The target was a DUF4367 domain-containing protein from Araneus ventricosus, possibly a single domain of it.

Target sequence: MDISIEKLNANNYSTWKEDDKVVLREKGSWRIITEEEKVPNKLSGIEGEEVRTYQKLLKDYNLRKDRAYSVIYLSSEKEYRLLIAGIEDPVKAWKILEDVM

Starting nanobody, numbered sequentially along the chain: QVQLVESGGGLVQAGGSLRLSCAASGSTFRILAVGWYRQAPGKQREVVATSYGRTLIDYADSVKGRFTISRDNDKNTVDLQMNNLKPEDTADYYCRAFVRGPDGSASQYWGQGTQVTVSS

Structure prediction before any mutation:
Amino acid sequence: MDISIEKLNANNYSTWKEDDKVVLREKGSWRIITEEEKVPNKLSGIEGEEVRTYQKLLKDYNLRKDRAYSVIYLSSEKEYRLLIAGIEDPVKAWKILEDVM
Amino acid sequence: QVQLVESGGGLVQAGGSLRLSCAASGSTFRILAVGWYRQAPGKQREVVATSYGRTLIDYADSVKGRFTISRDNDKNTVDLQMNNLKPEDTADYYCRAFVRGPDGSASQYWGQGTQVTVSS
């Protein structure tokens, strides 16, 4: 079943926040928003297969981070999209909405 | 309705300083975010600095450490202190405010701009 949420507007931040968190969890992105999941670090001294594993982890992390921003942006009404447009960092975008709302 | 009026632009030598000010006036409103943008001749308008809510401030990389935004909610003003100015800072500077009206709606407003010219 697809999840449908009301877009962020002047009156619904509390409900929107909880609904958006559910969507972000489904995308595997919520722990990136909370910064509990950090960007993968390349450990020194790794070679061959370990480098490829690191690159795969980094690519996956970046994809989920980009999806997180898209979720926040697309679940926002136009006025609030304008507020976060050009930021493109979902952690910062989330903090901005929390601070102004 | 809200009006934004910028002041403080002018001609300055490289390495110098200017302080821009933006005064907001009009109907009852609450400022949600306010910032400075600039547009150099032939280029797109770009963000310079934004003050969000009460604590979050964001600067363009090109101005970090040189420019400081400050906000006075009692006077409804936002200032941009520009230090160590460079010729590439030459632009029209615009104030932008994102406000919440008494009905809870959110709107944005732009000022008319103030010209900054930095000579080498």
């Amino acid at each position: 079943m697809d999840i449908s949420i009301e877009k962020l507007n002047a009156n619904n931040y509390s409900t929107w926040k909880e609904d958006d968190k559910v969507v972000l969890r489904e995308k595997g992105s919520w722990r990136i928003i909370t910064e509990e999941e950090k960007v993968p670090n390349k450990l020194s001294g790794i070679e061959g297969e370990e480098v490829r594993t690191y690159q795969k982890l980094l690519k996956d992390y970046n994809l989920r981070k980009d999806r997180a921003y898209s979720v926040i942006y697309l679940s926002s009404e136009k006025e609030y999209r304008l507020l976060i447009a050009g930021i493109e960092d979902p952690v910062k975008a989330w903090k901005i909405l929390e601070d102004v709302m | 309705q809200v009006q934004l009026v910028e002041s403080g632009g002018g001609l300055v030598q490289a390495g110098g300083s200017l302080r821009l000010s933006c005064a907001a006036s009009g109907s009852t409103f609450r400022i949600l975010a306010v910032g400075w943008y600039r547009q150099a001749p032939g280029k797109q308008r770009e963000v310079v600095a934004t003050s969000y809510g009460r604590t979050l401030i964001d600067y363009a990389d090109s101005v970090k450490g040189r420019f400081t935004i400050s906000r006075d909610n009692d006077k409804n003003t936002v200032d941009l202190q520009m230090n160590n100015l460079k010729p590439e800072d030459t632009a029209d500077y615009y104030c932008r405010a994102f406000v919440r009206g008494p009905d809870g709606s959110a709107s944005q407003y732009w000022g008319q701009g103030t010209q900054v010219t930095v000579s080498s």

All structures and binding effects described here, however plausible, were computed and not measured.

The first variant combined Y52F, R54Y and D58E in the nanobody's CDR2 with R96V in CDR3, and was predicted to be harmful. Neither it nor the starting design had a reliable placement on the target, so contacts could not explain the result. The starting design remained the reference, meaning the best design so far, on which each variant was built.

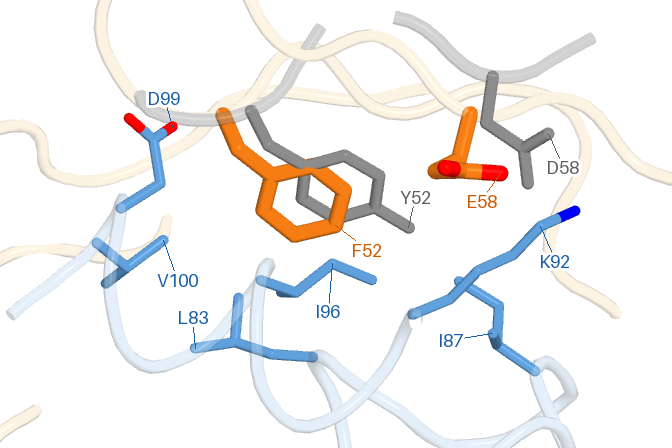
Y52F and D58E are shown with target L83, I87, K92 and D99, with old side chains gray, new ones orange and target residues blue. These views use one predicted model apiece and draw its polar contacts as dashes; a bond that most other predictions lack is treated as absent in the text.

L32R in CDR1, G53R in CDR2, and R96Y and Q108D in CDR3 were together predicted to be harmful. They rearranged charge across all three loops without producing a credible binding mode, and were discarded.

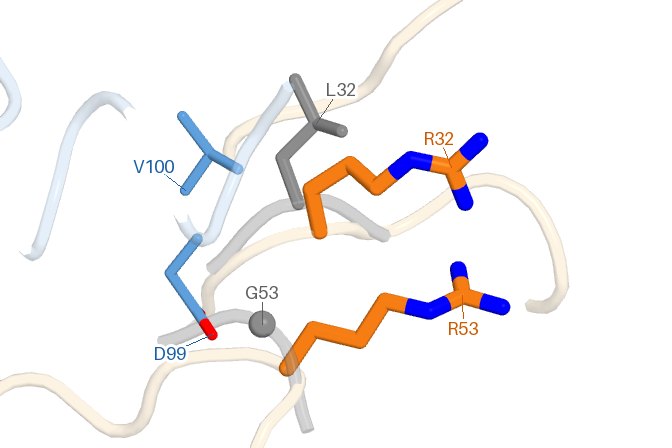
G53R and L32R are shown with target D99 and V100.

For Y52W, L56S, F98G and R100Y, the prediction was also harmful. Aromatic bulk was added at nanobody positions 52 and 100 and hydrophobic side chains were removed at 56 and 98, but the placement stayed too uncertain to interpret.

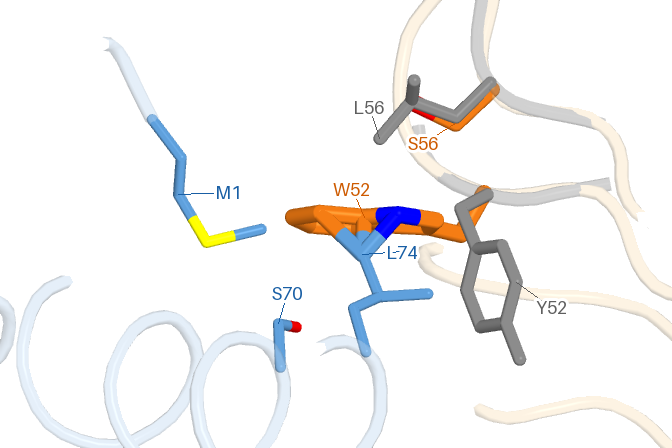
Y52W and L56S are shown with target M1, S70 and L74, with the old binder overlaid on the new pose.

A33P in CDR1, with F98Y and A106D in CDR3, was predicted to be harmful. Constraining one loop and making the other more polar gave no dependable contacts to examine, and the reference was unchanged.

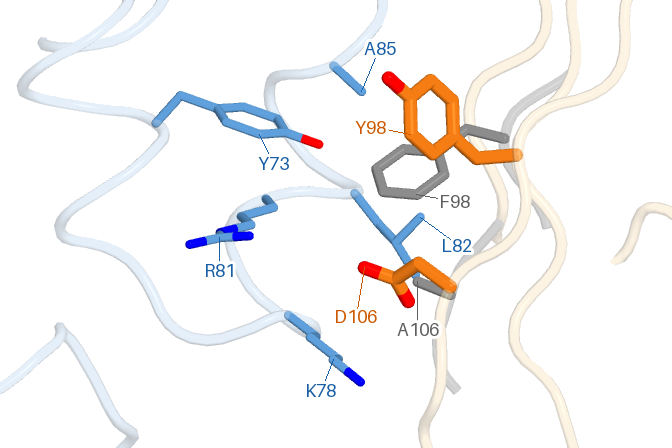
F98Y and A106D are shown with target Y73, K78, R81 and L82, with the old binder overlaid on the new pose.

L32Y, L56I and A106L, one replacement in each CDR, were predicted to be very helpful. The nanobody now took up a defined position on a largely helical patch. Its Y32 lay against target L83, D99 and V100 and hydrogen-bonded to D99. Its I56 nestled among target K92, K95, I96 and D99, while its L106 met target E79, Y80 and L83.

The new side chains probably suited the patch by covering exposed hydrophobic groups, including the carbon stems of charged residues, with the tyrosine hydroxyl supplying a partner for the aspartate. Their individual shares could not be separated. All three were carried forward in the new reference.

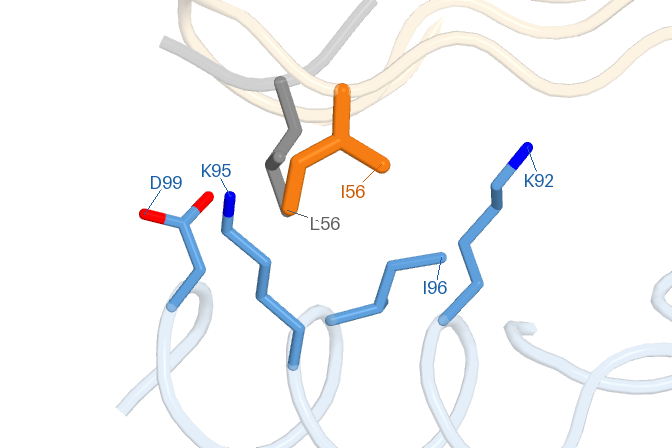
L56I is shown with target K92, K95, I96 and D99.

The combination of Y32P, Y52I and F98W was predicted to be very harmful, and left no reliable pose. In the reference, nanobody Y52 had packed against target L83, I87 and I96 and hydrogen-bonded to the L83 backbone, while nanobody F98 had covered target L82 and L83. All three replaced rings had thus touched target L83, suggesting that the variant disturbed the hydrophobic center of the site. It was dropped.

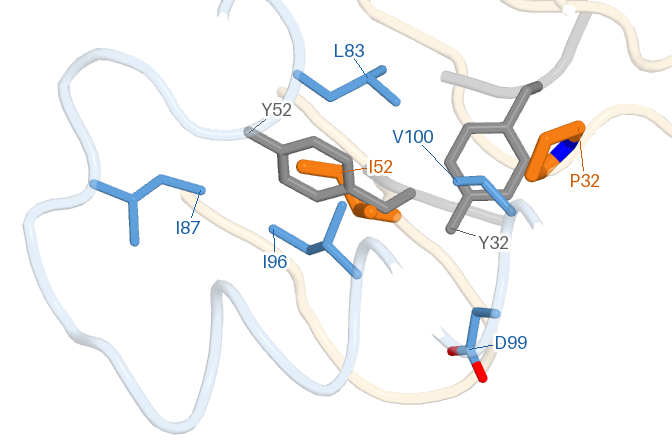
Y52I and Y32P are shown with target L83, I87, I96, D99 and V100.

Y32G, I56L, I57L and G104F were predicted to do considerable harm. Nanobody G32 made no persistent contact, and L56 no longer reached target K92. The backbone hydrogen bonds from nanobody position 57 to target K92 and from 104 to target Y80 disappeared, with F104 only grazing target A10. Nanobody Y52 also lost its hydrogen bond and its contact with target I87. CDR2 formed new hydrogen bonds to target E98 and D99, but these apparently did not compensate, and the reference stood.

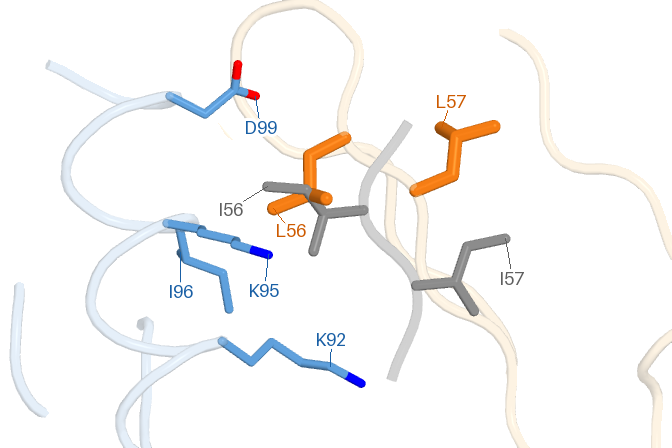
I56L and I57L are shown with target K92, K95, I96 and D99.

A very harmful effect was predicted for A33L, I57Q and L106K, which had no trustworthy placement and were not kept. Nanobody A33 had only brushed target L83, and leucine may have crowded that space. Lysine at 106, although it could in principle pair with target E79, would have brought a charge to where leucine had covered target Y80 and L83.

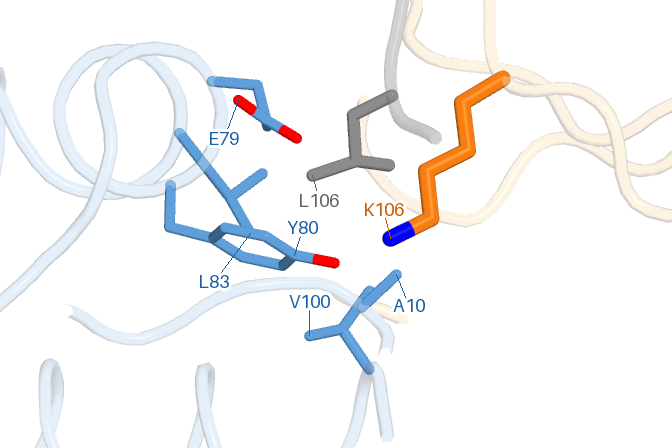
L106K is shown with target E79, Y80 and L83, with the variant overlaid on the earlier pose.

The variant carrying Y52H, D58S, F98Y and L106F was predicted to be very harmful as well. Nanobody D58 had touched target I87 and formed a salt bridge with target K92, which neutral serine could not reproduce. The other replacements altered the size or polarity of side chains around target L83. With the pose now uncertain, the blame could not be divided, and none was retained.

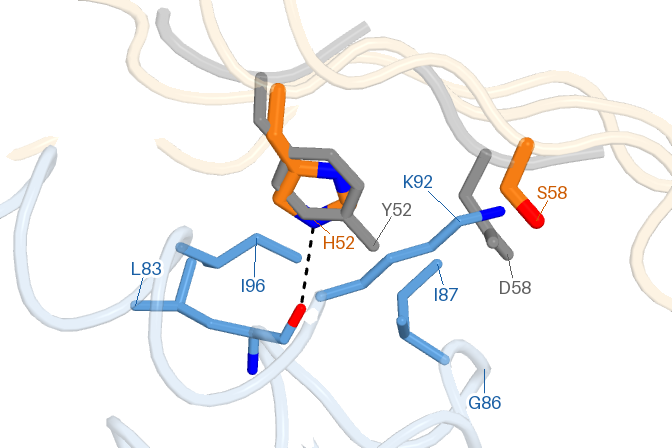
Y52H and D58S are shown with target L83, G86, I87, K92 and I96.

Y32G, Y52Q, I56T and I57V were together predicted to be highly harmful, and the defined binding mode vanished. The nanobody lost two aromatic rings and gained a smaller, more polar residue at 56. Since all three positions had contacted target L83 or I96, reduced hydrophobic coverage was a plausible cause. The reference stayed in place.

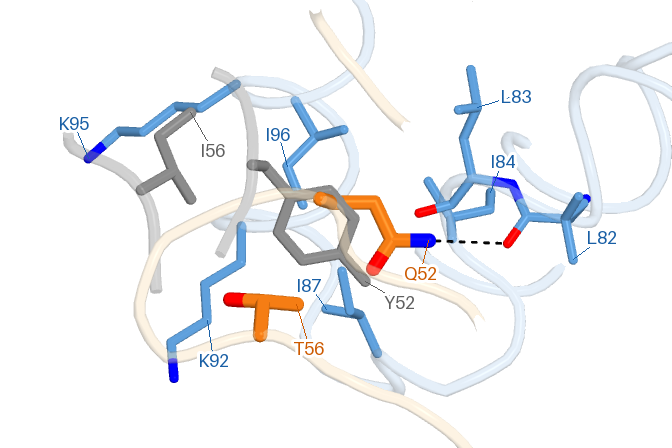
Y52Q and I56T are shown with target L83, I87, K92, K95 and I96.

Y32L, V34M and I56L were predicted to be very harmful. Back at its starting leucine, nanobody position 32 touched only target V100, giving up L83 and the hydrogen bond to D99. Nanobody L56 kept target K95 and I96 but lost K92 and D99, and the hydrogen bonds from nanobody Y52 and I57 disappeared too. Position 34 had no lasting target contact with either side chain. This discarded variant suggested that the two reversions mattered jointly, and that side-chain shape counted as well as hydrophobicity.

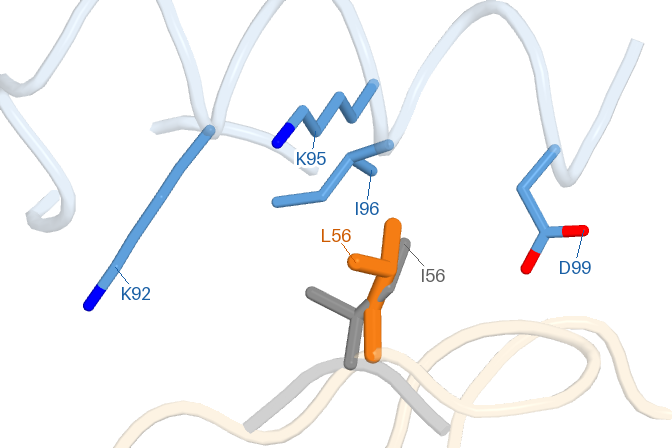
I56L is shown with target K92, K95, I96 and D99.

For I56T, D58P and G104D, the predicted effect was severely harmful, with no credible pose. Threonine kept isoleucine's branching but offered less nonpolar surface, and proline removed the charge that had paired with target K92. Aspartate at 104 may have restricted the backbone that bonded to target Y80, or been repelled by target E79. None was carried forward.

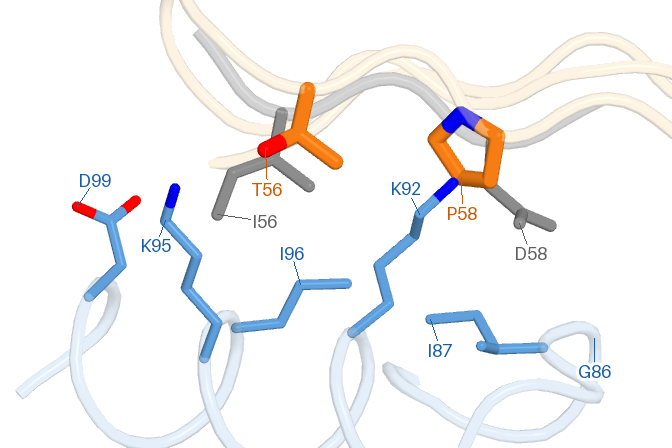
I56T and D58P are shown with target I87, K92, K95, I96 and D99, with the variant overlaid on the earlier pose.

Y52H, I57D and G104R were predicted to be very harmful, although much of the interface survived. Nanobody H52 kept the tyrosine's contacts, and D57 kept the backbone bond to target K92. Nanobody R104 bonded to the backbone of target A10, replacing the glycine's bond to Y80. Elsewhere, nanobody Y32 gained a bond to the target I96 backbone, I56 and D58 lost packing against target D99 and K92 respectively, and L106 traded target E79 for V100. These modest shifts did not explain so large a decline. The reference was retained.

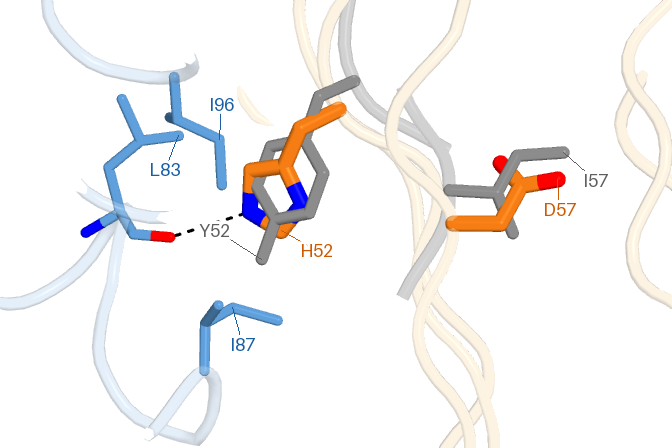
Y52H and I57D are shown with target L83, I87 and I96.

Y32F, A33G, Y52E and L106I also drew a very harmful prediction and were set aside without a dependable pose. Phenylalanine lacked the hydroxyl available to bond with target D99, and glutamate put a charge where a ring had covered target L83, I87 and I96. The subtler changes at nanobody positions 33 and 106 could not be judged separately.

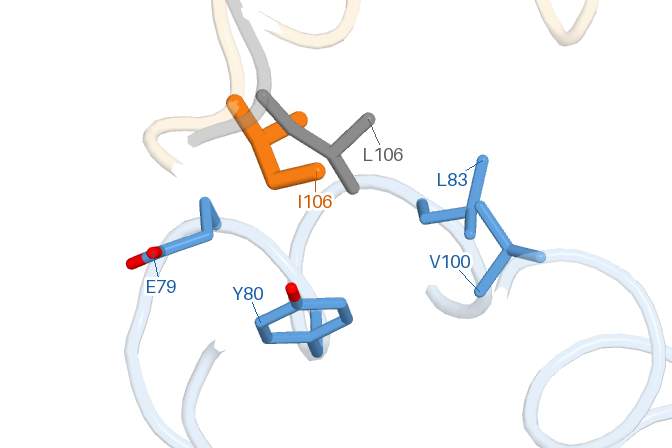
L106I is shown with target E79, Y80, L83 and V100, with the variant overlaid on the earlier pose.

Together, Y32L, Y52E, R96L and L106D were predicted to be highly harmful. Nanobody R96 had only skimmed target L82, but the other three positions had surrounded target L83. Placing two carboxylates on this hydrophobic surface, one near target E79, may explain why no convincing pose remained. The reference did not change.

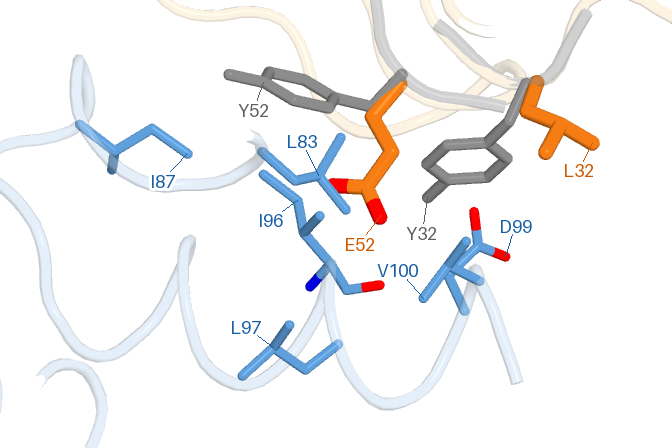
Y52E and Y32L are shown with target L83, I87, I96, D99 and V100, with the variant overlaid on the earlier pose.

V34M, R54K, T55S and R100L were predicted to be helpful. Nanobody positions 34, 54 and 55 made no persistent target contact before or after. Nanobody R100 had packed against target V100 and hydrogen-bonded to its backbone, whereas L100 kept only the packing. Leucine may have been a better nonpolar partner for valine, but the contacts did not clearly explain the gain, and no replacement was tested alone. All four entered the reference.

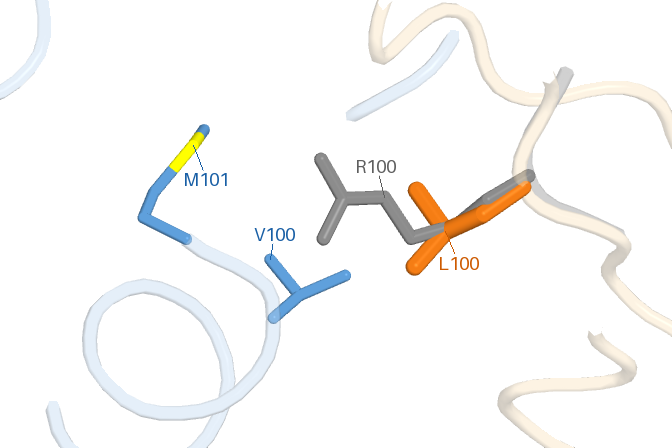
R100L is shown with target V100 and M101.

This was the best design overall, carrying L32Y, V34M, R54K, T55S, L56I, R100L and A106L. It was predicted to be far better than the start, with a moderately confident interface.

Final sequence: QVQLVESGGGLVQAGGSLRLSCAASGSTFRIYAMGWYRQAPGKQREVVATSYGKSIIDYADSVKGRFTISRDNDKNTVDLQMNNLKPEDTADYYCRAFVLGPDGSLSQYWGQGTQVTVSS

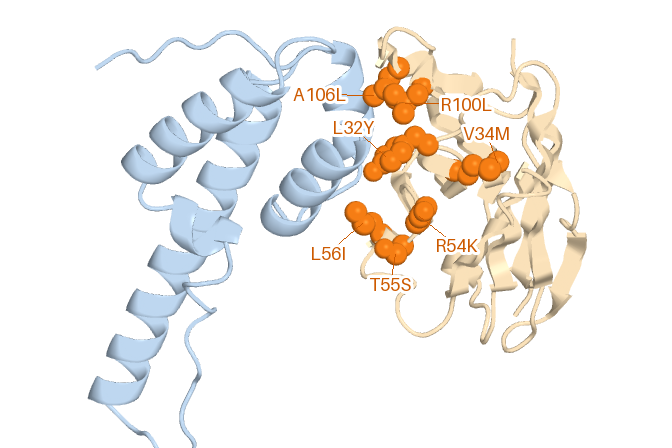
The final complex is shown with the target pale blue, the nanobody pale orange and side chains that differ from the start as orange spheres.

The predictions favored hydrophobic coverage of target L83 and its neighbors, with polar partners at the edges. On the nanobody, that meant tyrosine at 32 to pack and bond to target D99, tyrosine at 52 over target L83, I87 and I96, phenylalanine at 98 over target L82 and L83, and leucine at 106 against target E79, Y80 and L83. They also favored isoleucine at 56 along the target's K92 to D99 stretch, aspartate at 58 for the K92 salt bridge, and backbone hydrogen bonds from nanobody I57 and G104 to target K92 and Y80. Nanobody L100 and framework V47 added contacts with target V100 and G86.

The predictions argued against removing the ring at nanobody position 32, placing charges at 52 or 106, using leucine or threonine at 56, losing the acid at 58, and enlarging G104. Because replacements always came in groups, each of these preferences remained an inference.